Nanobody mutations against a polymerase beta nucleotidyltransferase domain

The surface this nanobody covers is mostly helical, with exposed hydrophobic side chains bordered by acidic residues and the edge of a strand. It belongs to a polymerase beta nucleotidyltransferase domain-containing protein from an unclassified Candidatus Margulisiibacteriota bacterium, and the sequence may be a single domain. The structures and outcomes here are all computed predictions, with no measured affinities behind them.

Target sequence: MTRQQYLEIIKNKIKKYNVLSVYIFGSYAKGTDQENSDIDLLMILDDDQQTEQVVNALSIELFPREYPIDILAYTRNQIKSKLKWNTFFQSIKKEGILIYGQDVIRVD

Starting nanobody: EVQLVESGGGLVQAGGFLRLSCELRGSTFRNSVMAWFRQAPGKEREFVAGMSPVESYAEFVKGRFTISRDNAKSTVYLQMSSLKPEDTAIYFCARVGGTGLLGLRDRKFYWGRGTQVTVSS

A model of the two together, with the target as the first chain:
Amino acid sequence: MTRQQYLEIIKNKIKKYNVLSVYIFGSYAKGTDQENSDIDLLMILDDDQQTEQVVNALSIELFPREYPIDILAYTRNQIKSKLKWNTFFQSIKKEGILIYGQDVIRVD
Amino acid sequence: EVQLVESGGGLVQAGGFLRLSCELRGSTFRNSVMAWFRQAPGKEREFVAGMSPVESYAEFVKGRFTISRDNAKSTVYLQMSSLKPEDTAIYFCARVGGTGLLGLRDRKFYWGRGTQVTVSS
């Protein structure tokens, strides 16, 4: 299975959780990814959703992992605060690639 | 200490049904993310069904199994119907929790000991 095929599987699993948007970041977003590079995703959820439960559910559905993967999850309000002050999230705003849903980090 | 106690496995004819149970002890059950996995001899453990925040099922289930929970009994169930010989496996209950970190990579799995399901043709 290729990394691109695996990304499509992940996106399909994410759809059931009514996620607002998903961004890929890290080496893939910078164009430096290799066959064994991590897949790094940022999920943004609605404010009434429980981010930990969604991450736990996805960890179950992706077990065992075909590629090294991490998924970070934040609500819309949580990410708004992070984007204002946190350089890590500011770098995702600058370099991250939207792969699912609507762009909610570059429209404010 | 987190403990998962499975029960309800057994020998059943093809086309039959079983109900598996998994009781969570030593941790808060409400809002827990719990799942059923299975492992046939010589194969990797594979996802079957998950509970919370929504129900999810592996593609091979095709509507034959239903996951549910009873919060008062701290128990998750797997109702299995239209069983096939291919469903023969040890069925494991799993609970997933974190260590305070928010990333998927940091999730910890807790496993039960498993319950054997054998489907004869």

Numbering is sequential along each chain, with no antibody scheme applied. Initially, the binder's CDR1 and framework cover target I60 and F63, CDR2 lies by target K16 and Y17, and CDR3 reaches across the helix to target D70 and I71. All mutations are in the binder, and each mutant is made from, and compared with, the best design so far.

1. A35->M replaces a CDR1 alanine resting against target I60. The modelled interface deteriorates sharply, and the binder cannot be placed reliably. Methionine probably needs more room than this spot allows.

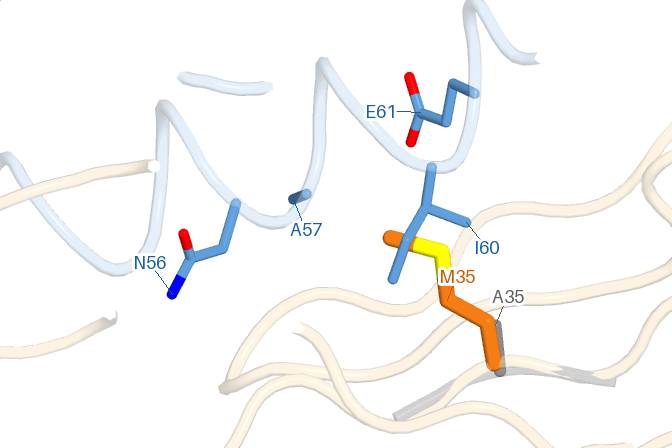
A35->M overlaid on the earlier pose near target N56, A57, I60 and E61, with the old side chain gray, the new one orange and target residues blue. Only one of the repeated predictions is pictured each time, with dashes for its possible hydrogen bonds; the text counts only contacts that most of the models share.

2. S52->N changes a CDR2 serine that hydrogen-bonds to target Q53. The mutant ranks better and becomes the best design so far. The asparagine only grazes target Q53 and A57, and binder P53 loses contact with target Q53, so the contacts do not explain the gain.

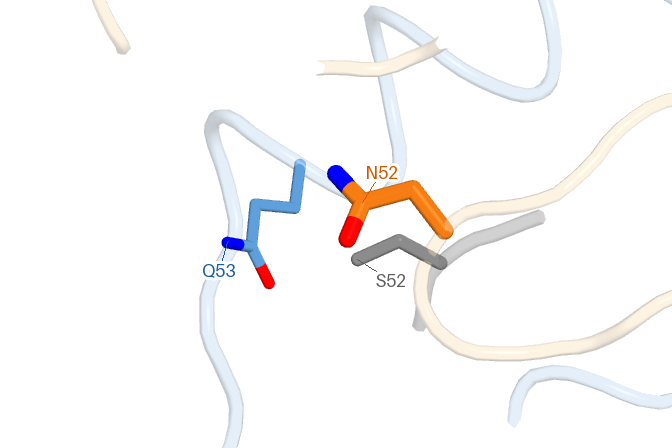
S52->N beside target Q53.

3. G103->W + L104->W + F109->I alters CDR3. G103 skims target V55 and the strand; L104 nestles among target L58, S59, R65 and I71, with backbone hydrogen bonds to target D70 and I71; F109 covers target S59, I60 and F63. This ranks far worse, with no dependable placement. Adjacent tryptophans may crowd the strand edge, though the lost aromatic ring could also matter.

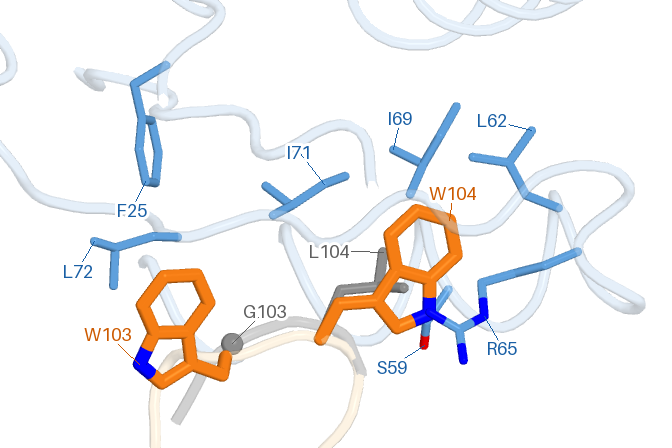
L104->W and G103->W near target S59, L62, R65, I71 and L72.

4. V33->R + L104->G + R105->Y replaces the CDR1 valine on target N56 and I60, the leucine beside the strand, and a CDR3 arginine salt-bridged to target D38. The modelled interaction gets much weaker, leaving the binding position uncertain. Removing hydrophobic bulk and a favorable charge pair could each be costly.

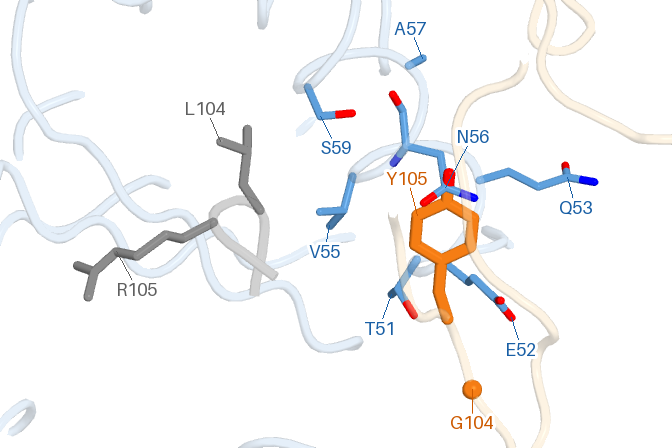
L104->G and R105->Y overlaid on the earlier pose, with target E52, V55, N56 and S59.

5. G97->S + T99->Y + L104->I changes CDR3 residues that brush target N56 and E52, respectively, along with the same leucine. The modelled interface deteriorates. S97 and Y99 remain marginal, while I104 keeps the backbone bonds but trades side-chain contact with target R65 for D70. Isoleucine's branching may fit less well, although its effect is not isolated.

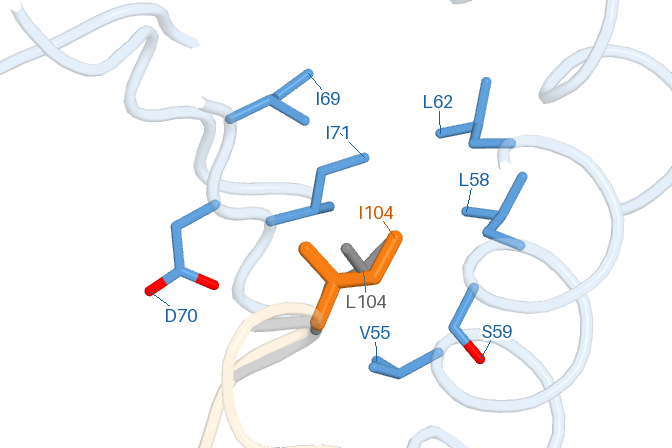
L104->I among target L58, S59, D70 and I71.

6. L102->R + D106->N changes CDR3 residues with no consistent target contact. The modelled interface improves, and both mutations are carried forward. R102 hydrogen-bonds to the backbone of target A73 and lies against target Y74, while N106 stays clear. Binder P53 also gains contact with target Y17 and Q53, and binder V54 with target K16. The arginine's reach may help, as may a more positive loop near acidic target residues; the contributions cannot be separated.

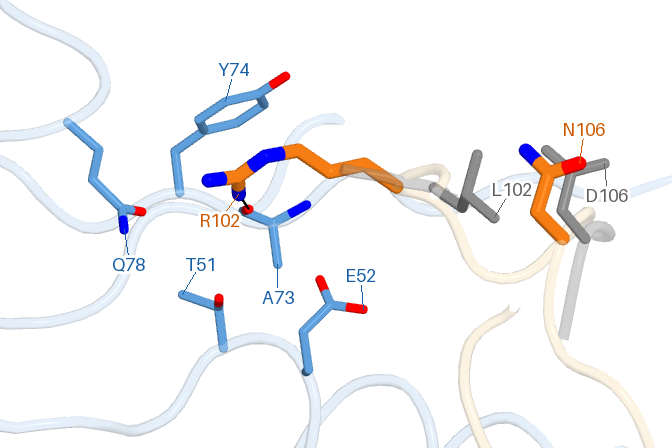
L102->R and D106->N with target E52, A73, Y74 and Q78.

7. N52->S + V54->I + E55->A falls within CDR2, where N52 grazes target Q53 and A57, binder V54 meets target K16 and Y17, and E55 has no regular partner. The ranking is essentially unchanged, and the mutations are not kept. S52 settles against target A57 and I54 retains only target Y17, while binder V33 and P53 lose contacts. This edge seems to tolerate some rearrangement.

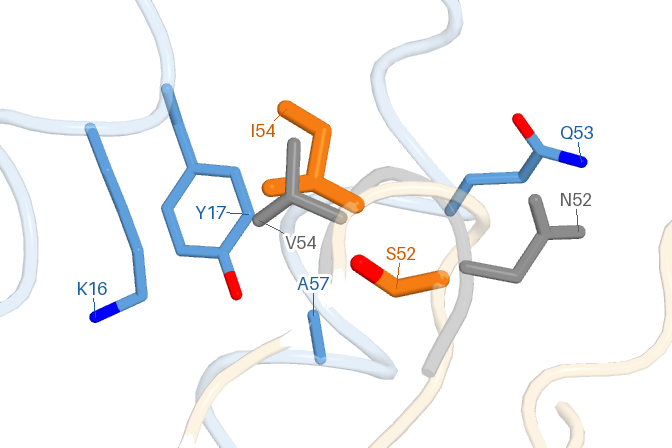
V54->I and N52->S near target K16, Y17, Q53 and A57.

8. P53->F + E55->A replaces the CDR2 proline touching target Y17 and Q53, plus the non-contacting glutamate. The result ranks far worse. F53 meets only target Q53, binder V54 leaves target K16 and Y17, and binder V33 leaves target Q53. The loop appears to shift away from the tyrosine.

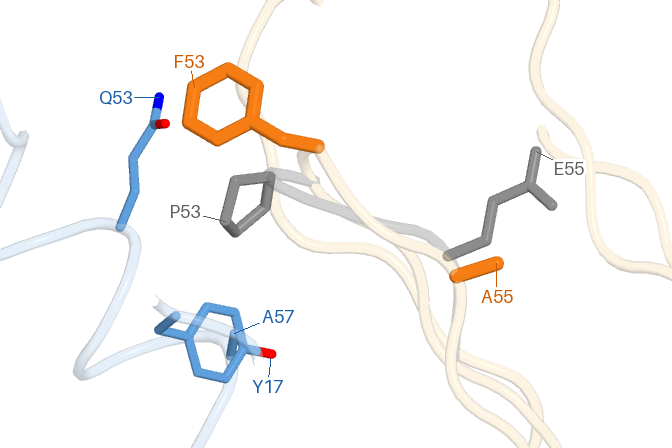
P53->F and E55->A with target Y17, Q53 and A57.

9. P53->F alone replaces the proline on target Y17 and Q53. The modelled interaction gets weaker. The ring touches both residues and target V54, but binder V33 loses target Q53 and A57, and binder V54 loses target K16. With these neighbors, the ring may disturb more than it adds. Mutant 8's larger drop suggests that E55->A is harmful alongside F53.

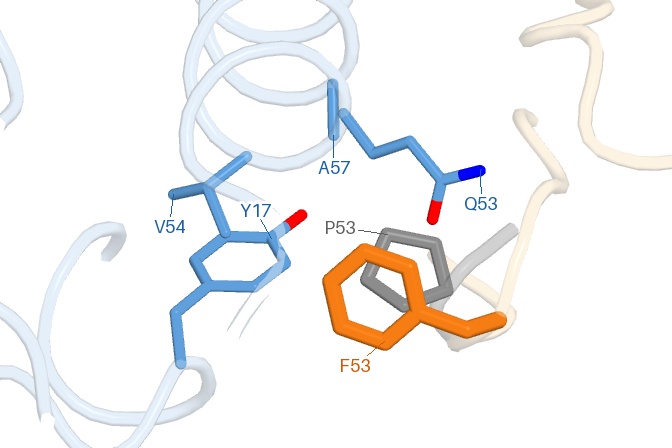
P53->F beside target Y17, Q53, V54 and A57.

10. V33->S + G103->A + F109->Y changes the valine on target Q53, N56, A57 and I60, the glycine skimming the strand, and the phenylalanine on target I60 and F63. The modelled interface deteriorates greatly. S33 hydrogen-bonds to target N56, Y109 to target S59 and the I60 backbone, and A103 stays marginal. Neither S33 nor Y109 retains hydrophobic packing with target I60, and binder R102, R105 and R107 lose polar links to target A73, D40 and E52, respectively. The new hydrogen bonds apparently cannot compensate.

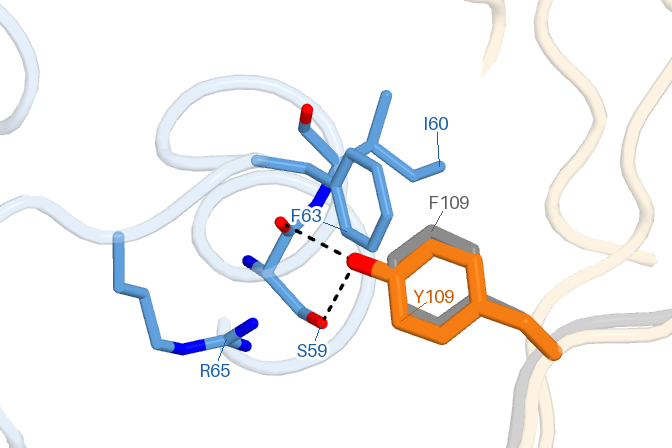
F109->Y near target S59, I60, F63 and R65.

11. N52->S alone replaces the asparagine lightly touching target Q53 and A57. The modelled interface holds steady, and N52 stays. Serine contacts target A57, while binder V33 loses that residue, binder P53 loses target Y17, and binder V96 loses its backbone bond to target N56. The advantage of asparagine in mutant 2 thus seems to depend on context.

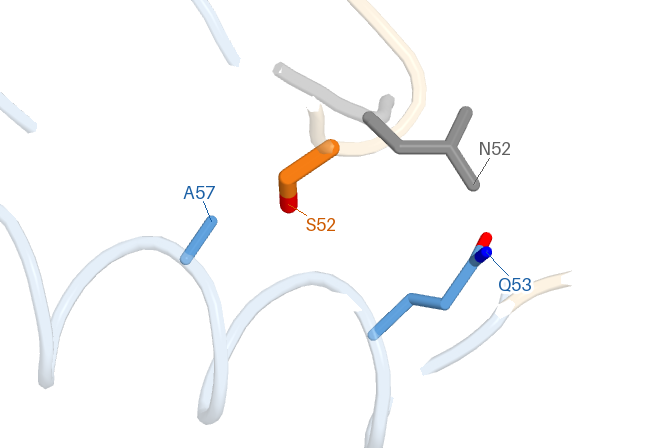
N52->S next to target Q53 and A57.

12. V54->P + L104->F changes the binder valine on target K16 and Y17 and the leucine between helix and strand. The modelled interaction gets far weaker. P54 keeps the valine's partners, and F104 keeps the backbone bonds while spreading onto target V55, L62 and I69. However, binder R107 loses its salt bridge to target E52 and its packing with target N56, and binder P53 leaves target Q53. The ring may displace CDR3, or consecutive prolines may strain CDR2.

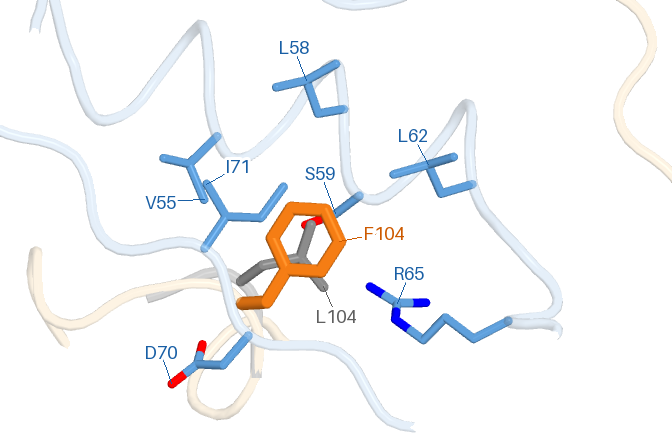
L104->F among target V55, L58, L62, R65 and I71.

13. V54->E + R102->I + F109->S replaces the binder's contacts with target K16 and Y17, A73 and Y74, and I60 and F63, respectively. It ranks much worse, and no trustworthy complex emerges. Stripping hydrophobic cover and the arginine's hydrogen bond together probably removes too much support.

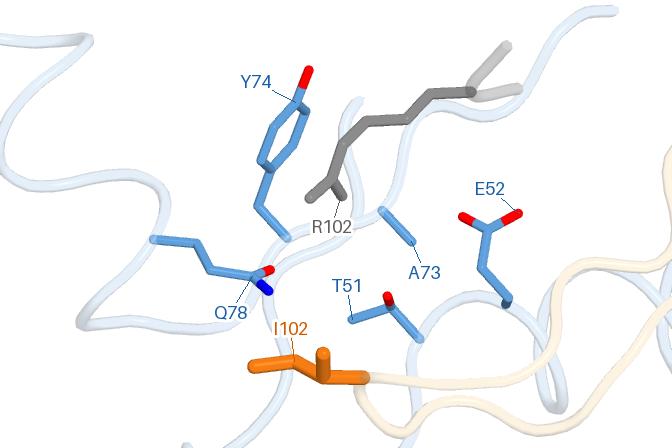
R102->I overlaid on the earlier pose near target A73, Y74 and Q78.

14. G97->P + G98->L replaces CDR3 glycines that just reach target N56. The modelled interface deteriorates severely, with no well-defined docking position. These glycines may allow a turn that proline and leucine cannot readily make.

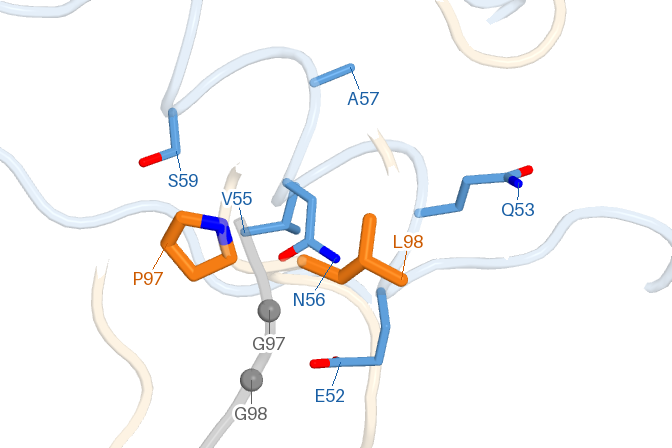
G97->P and G98->L overlaid on the earlier pose near target E52, Q53 and N56.

15. G97->L changes only the first of those glycines beside target N56. This ranks worse. Leucine finds no lasting partner, while binder V33 loses target Q53 and A57 and binder P53 loses target Y17. Glycine's value here is probably conformational, consistent with mutants 5 and 14.

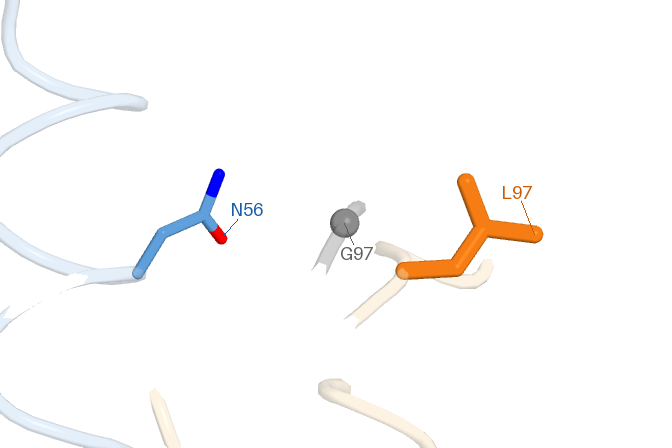
G97->L beside target N56.

16. V96->A shortens a CDR3 residue that touches target N56 and I60 and hydrogen-bonds to the former through its backbone. The modelled interaction gets weaker. Alanine keeps both neighbors but not the bond; binder V33 also leaves target I60, and binder R102 and R107 lose links to target A73 and N56. Valine's bulk likely braces the surrounding residues.

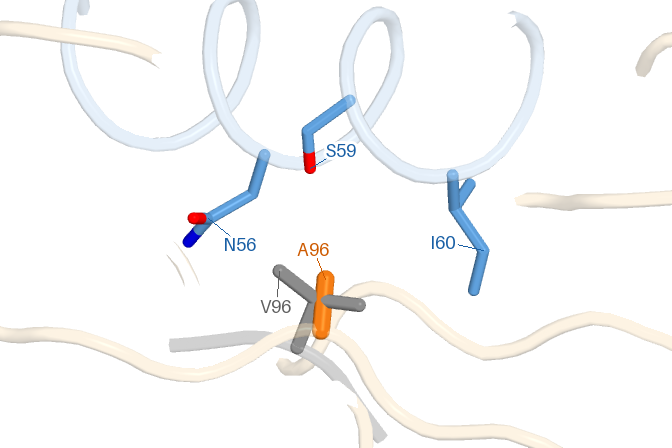
V96->A with target N56, S59 and I60.

17. N52->D + L104->I changes the asparagine near target Q53 and A57 and the leucine against target L58 and I71. The mutant ranks far worse and has no reliable binding arrangement. Isoleucine still docked in mutant 5, so the added negative charge is a suspect, though the backgrounds differ.

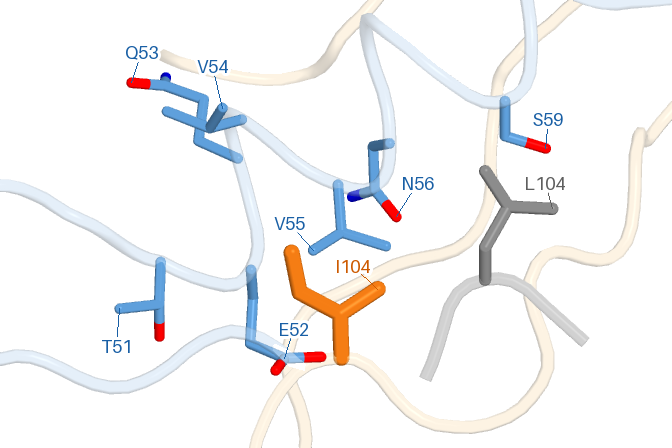
L104->I overlaid on the earlier pose, with target E52, V55, N56 and S59.

18. L101->P + L104->S changes a CDR3 leucine without a consistent partner and the one tucked against target L58 and I71. The modelled interface deteriorates drastically, leaving the pose unresolved. Serine would leave that hydrophobic space underfilled, and proline may distort the loop.

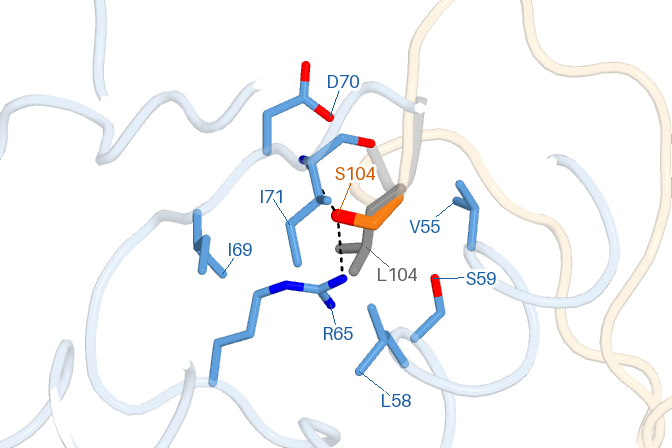
L104->S near target L58, S59, R65 and I71.

19. N52->S + P53->F + V54->I changes the CDR2 stretch that meets target K16, Y17, Q53 and A57. The modelled interface improves, making this the best design so far. S52 brushes target Y17 and A57, F53 contacts target Y17, Q53 and V54, and I54 holds target K16 and Y17. Binder V33 still loses target Q53 and A57, and binder V96 loses its backbone bond. Since P53->F alone ranks worse and N52->S alone is neutral, the mutations probably cooperate: serine may make room for the ring while isoleucine preserves the reach to target K16.

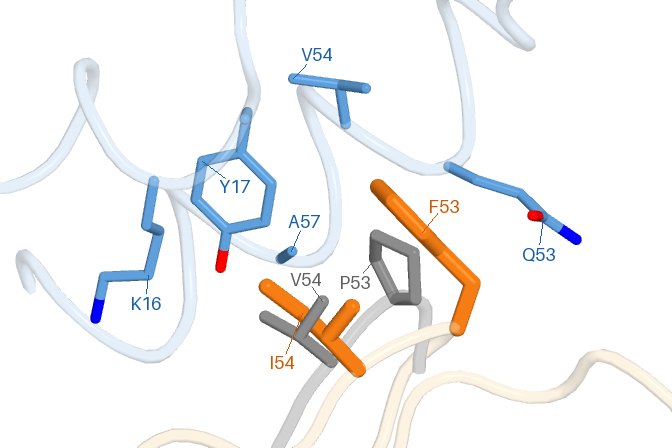
P53->F and V54->I with target K16, Y17, Q53, V54 and A57.

Mutant 19 is the best overall. It carries P53->F + V54->I + L102->R + D106->N, with position 52 back to serine. It ranks far better than the start, although its predicted interface is only moderately confident.

Final nanobody: EVQLVESGGGLVQAGGFLRLSCELRGSTFRNSVMAWFRQAPGKEREFVAGMSFIESYAEFVKGRFTISRDNAKSTVYLQMSSLKPEDTAIYFCARVGGTGLRGLRNRKFYWGRGTQVTVSS

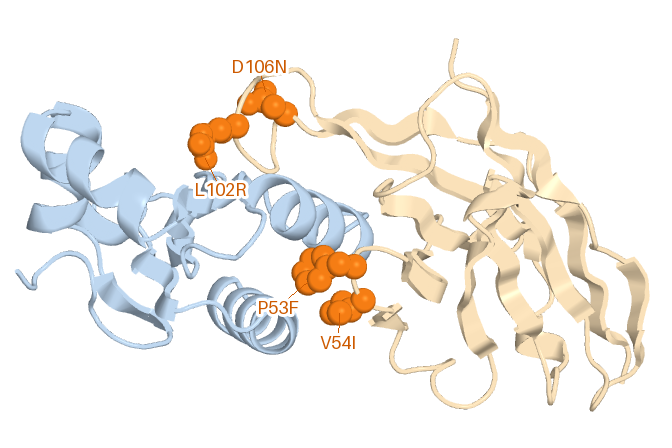
The final complex, with the target pale blue, the binder pale orange and side chains differing from the start shown as orange spheres.

The predictions favor a close hydrophobic fit around target I60 and F63, supplied by binder V33, A35, F37, F47, V96, F109 and W111. Position 35 does best small, and position 96 prefers valine to alanine. At the strand edge, they favor leucine at binder 104, with backbone bonds to target D70 and I71. Every mutant replacing it ranks worse, although none changes it alone.

Around this core, the predictions favor arginines: binder R105 pairs with target D38 and D40, R102 reaches target A73 and Y74, and R107 lies along the helix. Target K16 and Y17 suit aromatic and branched side chains at binder 53 and 54, introduced together with serine at 52. The predictions argue against replacing binder G97, crowding the strand edge, or exchanging hydrophobic cover on target I60 for polar groups, even when new contacts appear.